Designing a minibinder against a Roadblock/LAMTOR2 domain

A proline, its ring flanked by a leucine and an isoleucine, marked the site where a 63-residue minibinder was modelled against a Roadblock/LAMTOR2 domain-containing protein from Ammoniphilus oxalaticus. All structures and effects on binding described here came from computation, and none was measured.

Target sequence: MVLLDEPIASVAVSRSNGSGDMNLNLLASFKDEATKAMFKEAITSAKKGVSKFAQTMPDYDVMIKYKGGLPIHAIHLWLGEKNERSVLVYMTEDQEAFLTTSKATNQLRKVLLEEERN

Starting binder sequence: DIEYLERIFTKEELKEIESVEERVTKSGIKYVFVKFPDRSEGLLEEKDEDREYALSAFKRLLQ

That proline was Pro71. In the starting model, the binder's first helix rested against it and Leu70, while the binder's third strand made a backbone hydrogen bond to the target's Ile72. Binder residues Thr25 and Ser27 hydrogen-bonded to the target's Asp21, and Arg7 and Glu46 formed salt bridges with the target's Glu6 and Lys65, respectively. Every substitution was made in the binder, and each trial was compared with the parent, the best design up to that point.

Trial 1 put lysine in place of Arg7 and glutamate in place of Asp50, and predicted affinity was essentially unchanged. Lys7, in the first helix, still touched the target's Leu70 but lost the salt bridge to Glu6. Glu50, in the third helix, lay closer against the target's Gly69. Either these changes mattered little or they offset each other, and the starting design remained the parent.

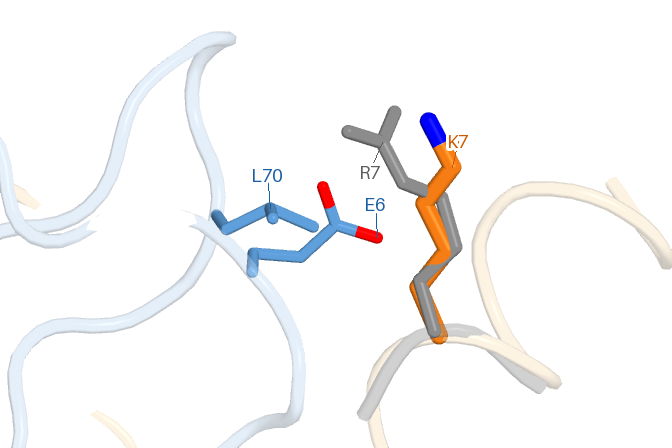
Lysine (orange) in place of Arg7 (gray), with the target's Glu6 and Leu70 in blue. Throughout, dashed lines are the polar contacts of just the one model drawn; only those that persist from model to model count as bonds in the text.

In trial 2, methionine in place of Leu44 increased predicted affinity. This third-strand residue kept its backbone hydrogen bond to the target's Ile72, while its side chain exchanged contact with Ala74 for contact with Met22. Methionine is unbranched and flexible, which probably helped it reach that nonpolar partner. The binder's Asp50 also settled against Gly69, and Glu46 lost some packing but kept its salt bridge. This design became the parent.

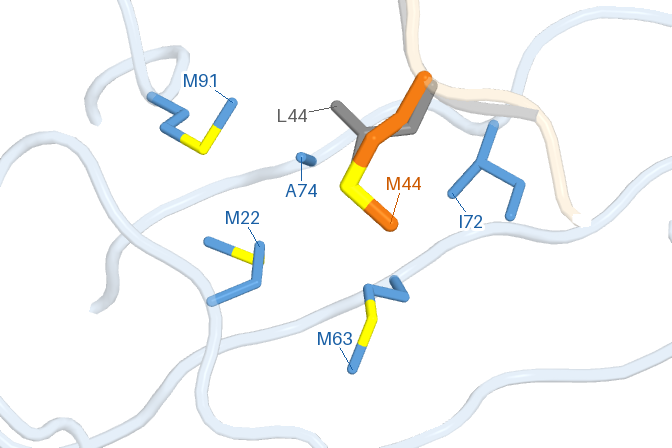
Methionine in place of Leu44, with the target's Met22, Met63, Ile72, Ala74 and Met91.

Trial 3 combined glycine in place of Ser27 with glutamate in place of Met44, and predicted affinity fell. Binder residues 25 and 27 shifted their hydrogen bonds from the target's Asp21 to the backbone of Gly20. Glu44 left Met22 and brought a charge against the nonpolar Ile72 and Met91. Either disturbance could have been costly, and both substitutions were discarded.

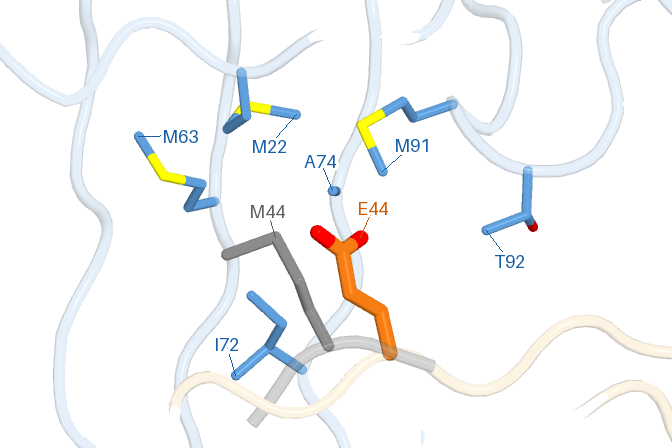
Glutamate in place of Met44, with the target's Met22, Ile72 and Met91 among the surrounding residues.

Phenylalanine in place of Glu46, in trial 4, was predicted to destabilize the complex. The ring, in the loop after the third strand, met the target's Ile72, but the salt bridge to Lys65 disappeared, as did the contact between the binder's Asp50 and Gly69. New nonpolar contact apparently did not repay these losses, so glutamate stayed.

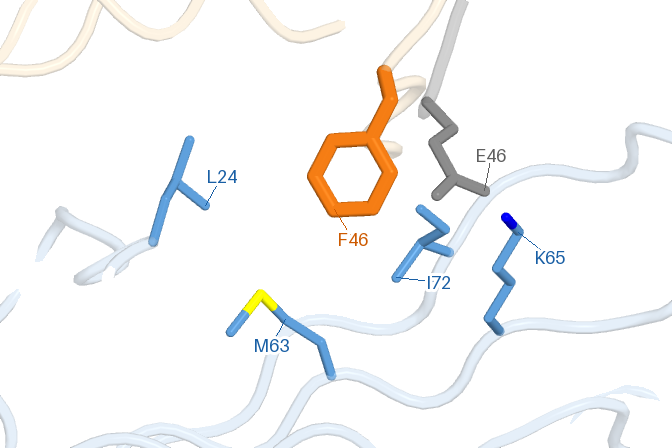
Phenylalanine in place of Glu46, with the target's Leu24, Met63, Lys65 and Ile72.

Trial 5 placed aspartate at the position of Leu43, and predicted affinity fell sharply. The leucine had reached from the third strand to the target's Pro71. The variant could not be placed reliably on the target, so its contacts were unknown. Shortening a nonpolar side chain and forcing a charge into the interface was a plausible cause, and leucine was retained.

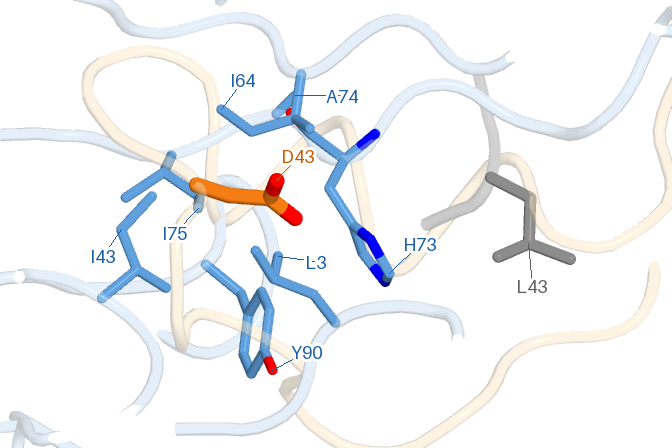
Aspartate in place of Leu43, laid onto the parent's pose, with target residues including His73, Ala74 and Ile75.

With isoleucine in place of Met44 in trial 6, predicted affinity decreased. The backbone bond to the target's Ile72 survived, but the side chain lay against Ile72 and Met91 and no longer reached Met22. The binder's Asp50 also left Gly69. Leucine, glutamate and isoleucine had all missed Met22, suggesting that reach and shape mattered here as well as hydrophobicity. Methionine stayed.

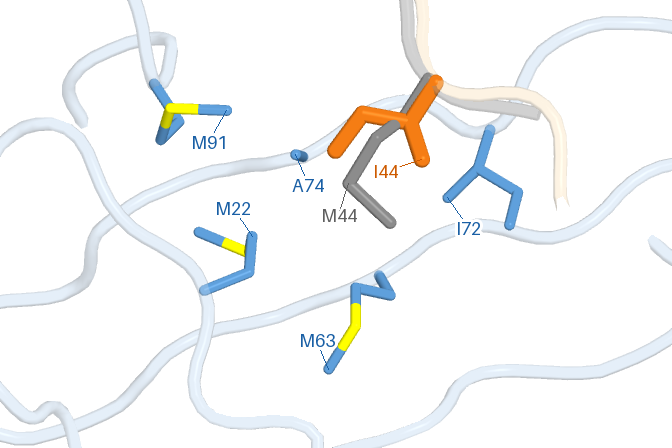
Isoleucine in place of Met44, with the target's Met22, Met63, Ile72, Ala74 and Met91.

Trial 7 introduced tyrosine in place of Arg39 and glutamine in place of Gly42, both in the third strand. Predicted affinity fell. Neither residue at position 39 made lasting contact with the target. Gln42 pressed against the target's Met91 and Thr92, where glycine had only grazed Thr92. A long polar side chain may have fitted poorly there, although the tyrosine could also have contributed. Neither was kept.

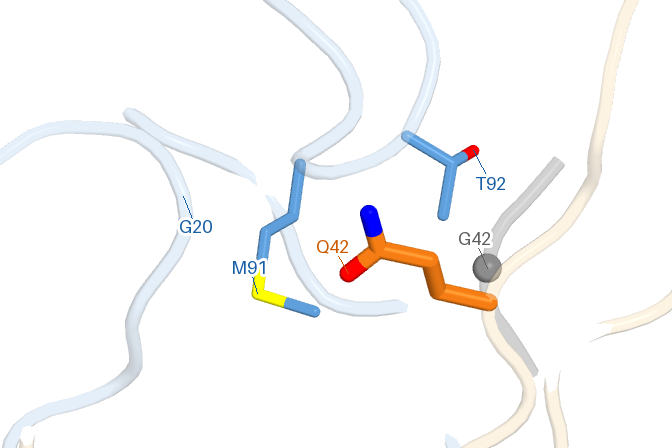
Glutamine in place of Gly42, with the target's Gly20, Met91 and Thr92.

In trial 8, tyrosine in place of Arg7 and glutamine in place of Thr25 were together predicted to destabilize the complex severely. No trustworthy bound arrangement emerged. Tyrosine could not supply arginine's charge to the target's Glu6, and the longer glutamine may have spoiled the first strand's fit against Asp21 and Met91. Since lysine had given up the same salt bridge without evident cost, that loss alone seemed an unlikely explanation. The parent stood.

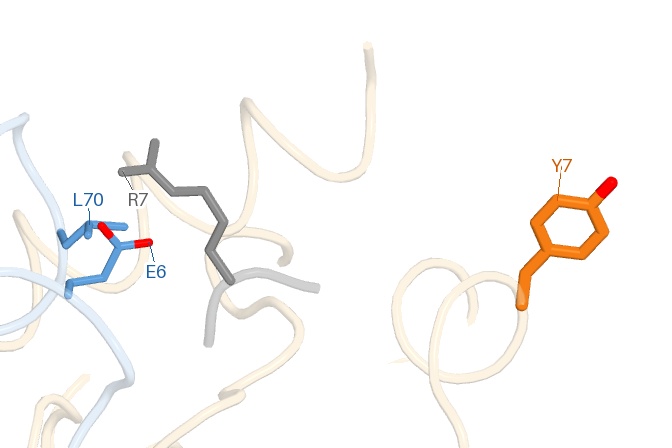
Tyrosine in place of Arg7, laid onto the parent's pose, with the target's Glu6 and Leu70.

Trial 9 put phenylalanine in place of Glu45, and predicted affinity rose. In this loop position, glutamate had touched the target's Pro71, whereas the ring covered both Leu70 and Pro71. The binder's Tyr4 also gained a hydrogen bond to the backbone of Gly69. Aromatic rings often stack well against proline, and this nonpolar surface probably suited one better than a carboxylate. The variant became the parent.

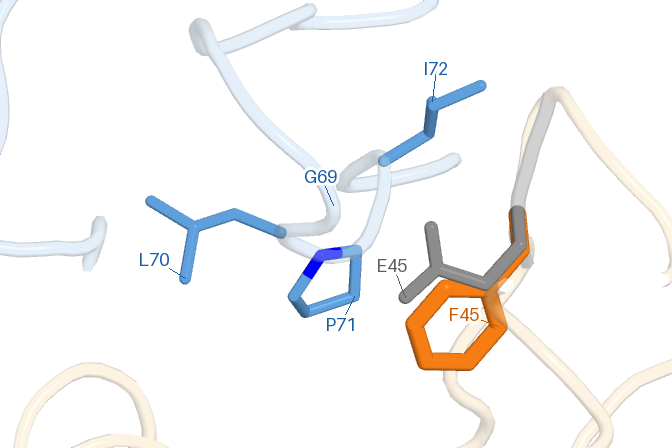
Phenylalanine in place of Glu45, with the target's Gly69, Leu70, Pro71 and Ile72.

Serine in place of Thr10 left predicted affinity about level in trial 10. Neither side chain in this binder loop engaged the target consistently. A hydrogen bond appeared between the binder's Asp50 and the backbone of Gly69, without evident benefit, and threonine was kept.

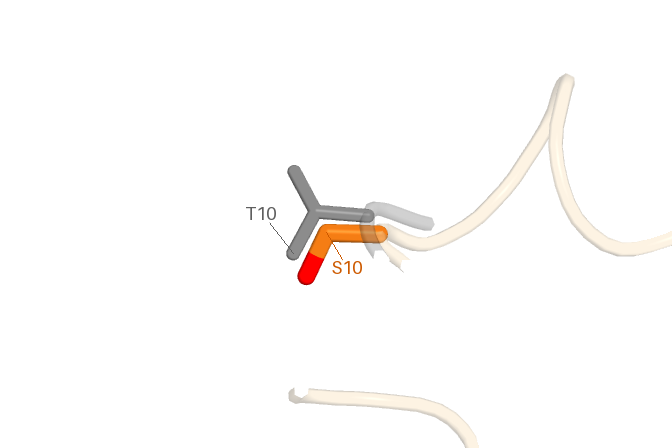
Serine in place of Thr10, with no target residue near enough to be drawn.

Trial 11 paired leucine in place of Glu41 with alanine in place of Gly42, and the pair was predicted to stabilize the complex. Both original third-strand residues had only skimmed the target. Leu41 now lay against the target's Tyr90 and Ala42 against Met91, while the binder's Tyr31 drew away from Met91. Extending nonpolar contact along the strand probably helped, but the credit could not be divided. Both substitutions entered the parent.

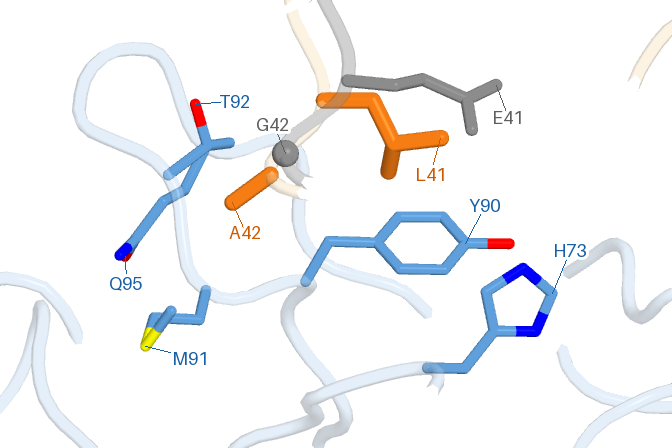
Leucine in place of Glu41 and alanine in place of Gly42, with target residues including Tyr90, Met91 and Thr92.

In trial 12, histidine in place of Tyr31 and serine in place of Asp50 made little difference to predicted affinity. Tyr31, in the second strand, by then only brushed the target's Met91, so histidine had little contact to lose. Ser50 touched Gly69 as aspartate had. Neither was adopted.

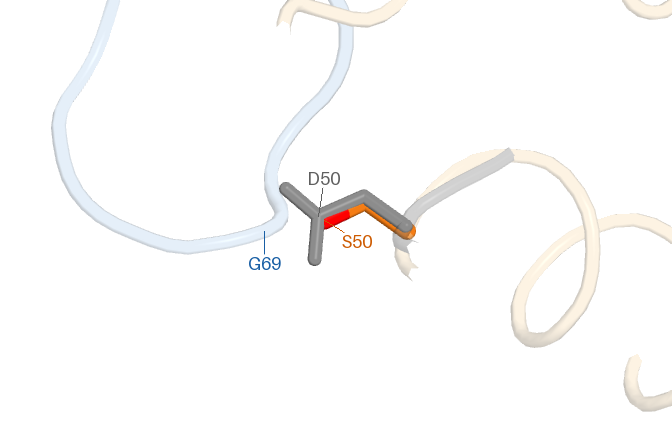
Serine in place of Asp50, with the target's Gly69.

Predicted affinity held steady in trial 13, with alanine in place of Ser27. The side-chain hydrogen bond to the target's Asp21 was lost, but the backbone bond remained, and the backbone of the binder's Lys26 supplied another. This loop could apparently hold Asp21 without the hydroxyl. With no clear gain, serine stayed.

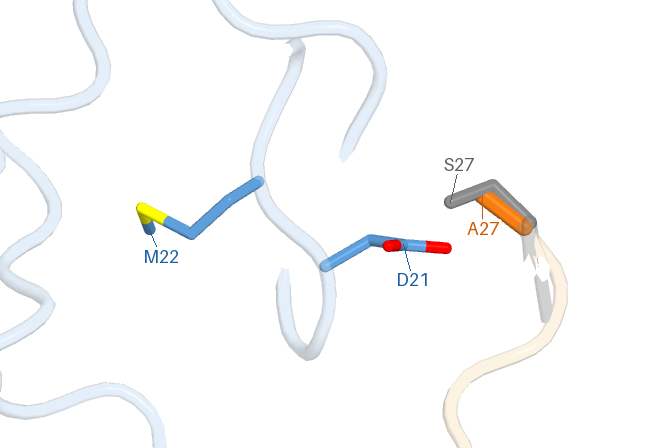
Alanine in place of Ser27, with the target's Asp21 and Met22.

Trial 14 put leucine in place of Ala42 and asparagine in place of Asp50, and predicted affinity decreased. Asn50 stayed against the target's Gly69. Leu42 reached Thr92 as well as Met91, but its neighbor Leu41 lost Tyr90, and new contacts with the target's Leu70 and Glu93 apparently did not compensate. Like the glutamine earlier, leucine may have been too bulky here, though neither was tested alone. The pair was dropped.

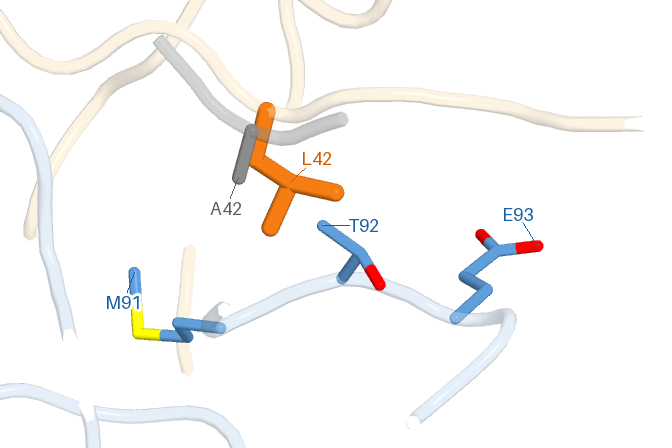
Leucine in place of Ala42, with the target's Met91, Thr92 and Glu93.

Valine in place of Ile8, in trial 15, had no appreciable effect on predicted affinity. The smaller side chain still reached the target's Pro71 from the first helix, and the binder's Tyr4 gained contact with Leu70. Losing one carbon seemed tolerable, but isoleucine was retained.

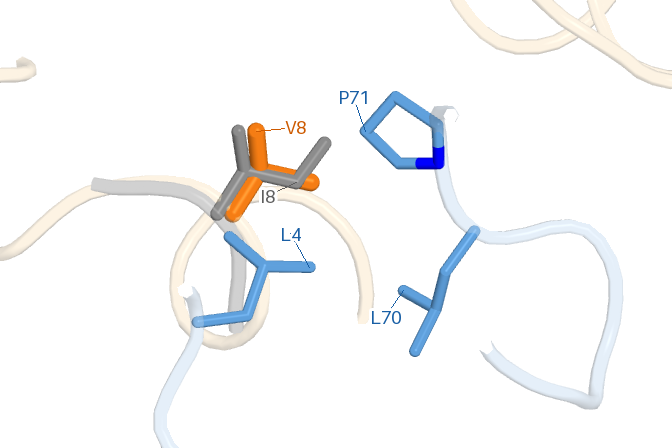
Valine in place of Ile8, with the target's Leu4, Leu70 and Pro71.

Trial 16 combined phenylalanine in place of Ile8 with valine in place of Phe45, and predicted affinity fell steeply. Phe8 touched the target's Leu70 as well as Pro71, while Val45 kept only Pro71. The same target residues were thus covered, and the contacts did not explain so large a fall. Crowding at position 8, loss of the ring at 45, or both may have been responsible. The parent was unchanged.

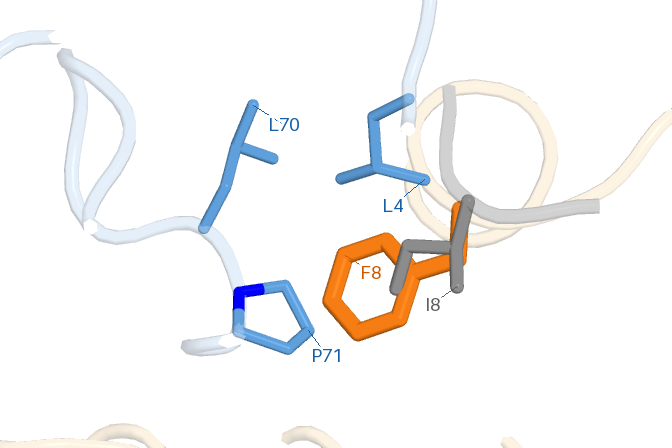
Phenylalanine in place of Ile8, with the target's Leu4, Leu70 and Pro71.

In trial 17, asparagine in place of Arg39 neither clearly raised nor lowered predicted affinity. A glancing contact with the target's Asp94 gave way to an equally faint one with Gln95, as suited a position at the rim of the interface. Arginine stayed.

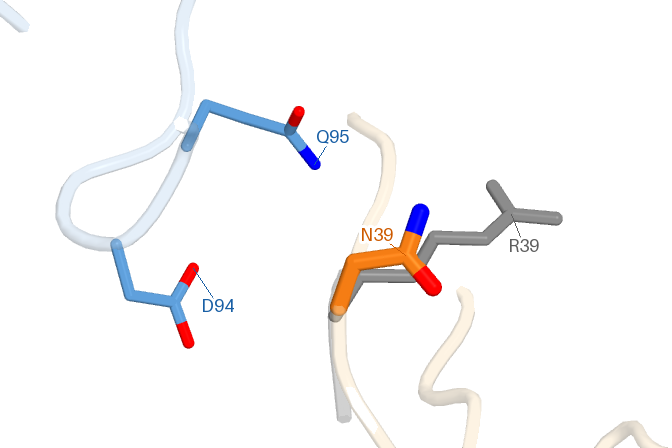
Asparagine in place of Arg39, with the target's Asp94 and Gln95.

Trial 18 put histidine in place of Asp50, and predicted affinity remained much the same. Histidine rested against the target's Gly69, as every residue tried there had, suggesting that this contact needed no particular charge or shape. It was not adopted.

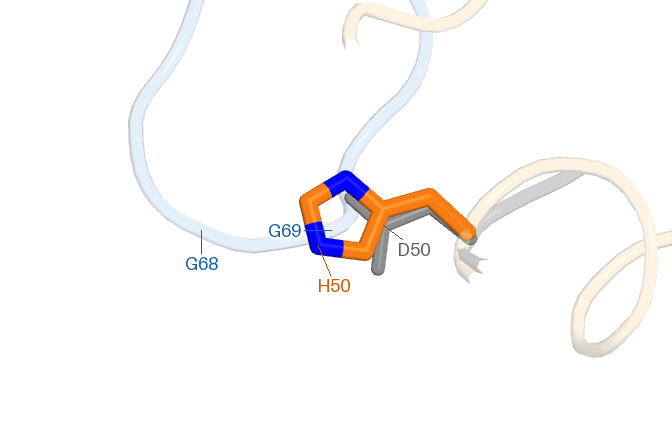
Histidine in place of Asp50, with the target's Gly68 and Gly69.

The best design overall was therefore the one from trial 11, carrying Leu41, Ala42, Met44 and Phe45. Its predicted affinity was far higher than that of the starting design, and its interface was modelled with confidence.

Final binder sequence: DIEYLERIFTKEELKEIESVEERVTKSGIKYVFVKFPDRSLALMFEKDEDREYALSAFKRLLQ

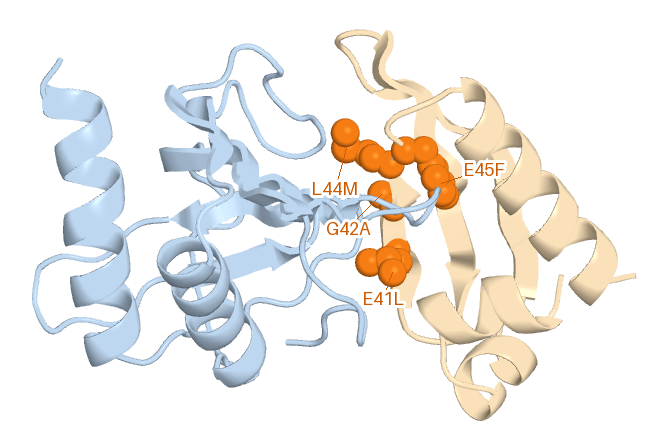
The final complex, with the target in pale blue, the binder in pale orange and the side chains that differ from the start as orange spheres.

For this target, the predictions favored a nonpolar run along binder positions 41 to 45, secured by a backbone hydrogen bond to the target's Ile72. Leucine at 41 against Tyr90 and a small alanine at 42 against Met91 were favored as a pair. Position 43 wanted its leucine against Pro71, position 44 a flexible methionine, which in the final model spanned Met22, Ala74 and Met91, and position 45 an aromatic ring over Leu70 and Pro71. Isoleucine or valine served at 8.

Around that core, the predictions favored keeping Glu46 paired with the target's Lys65 and the binder's 25 to 27 segment bonded to Asp21, while positions 10, 31, 39 and 50 showed some latitude. They argued most clearly against aspartate at 43, isoleucine at 44 and phenylalanine at 46. Tyr7 with Gln25, and Phe8 with Val45, were strongly disfavored as pairs, and paired substitutions also counseled caution about bulk at 42 and charge at 44.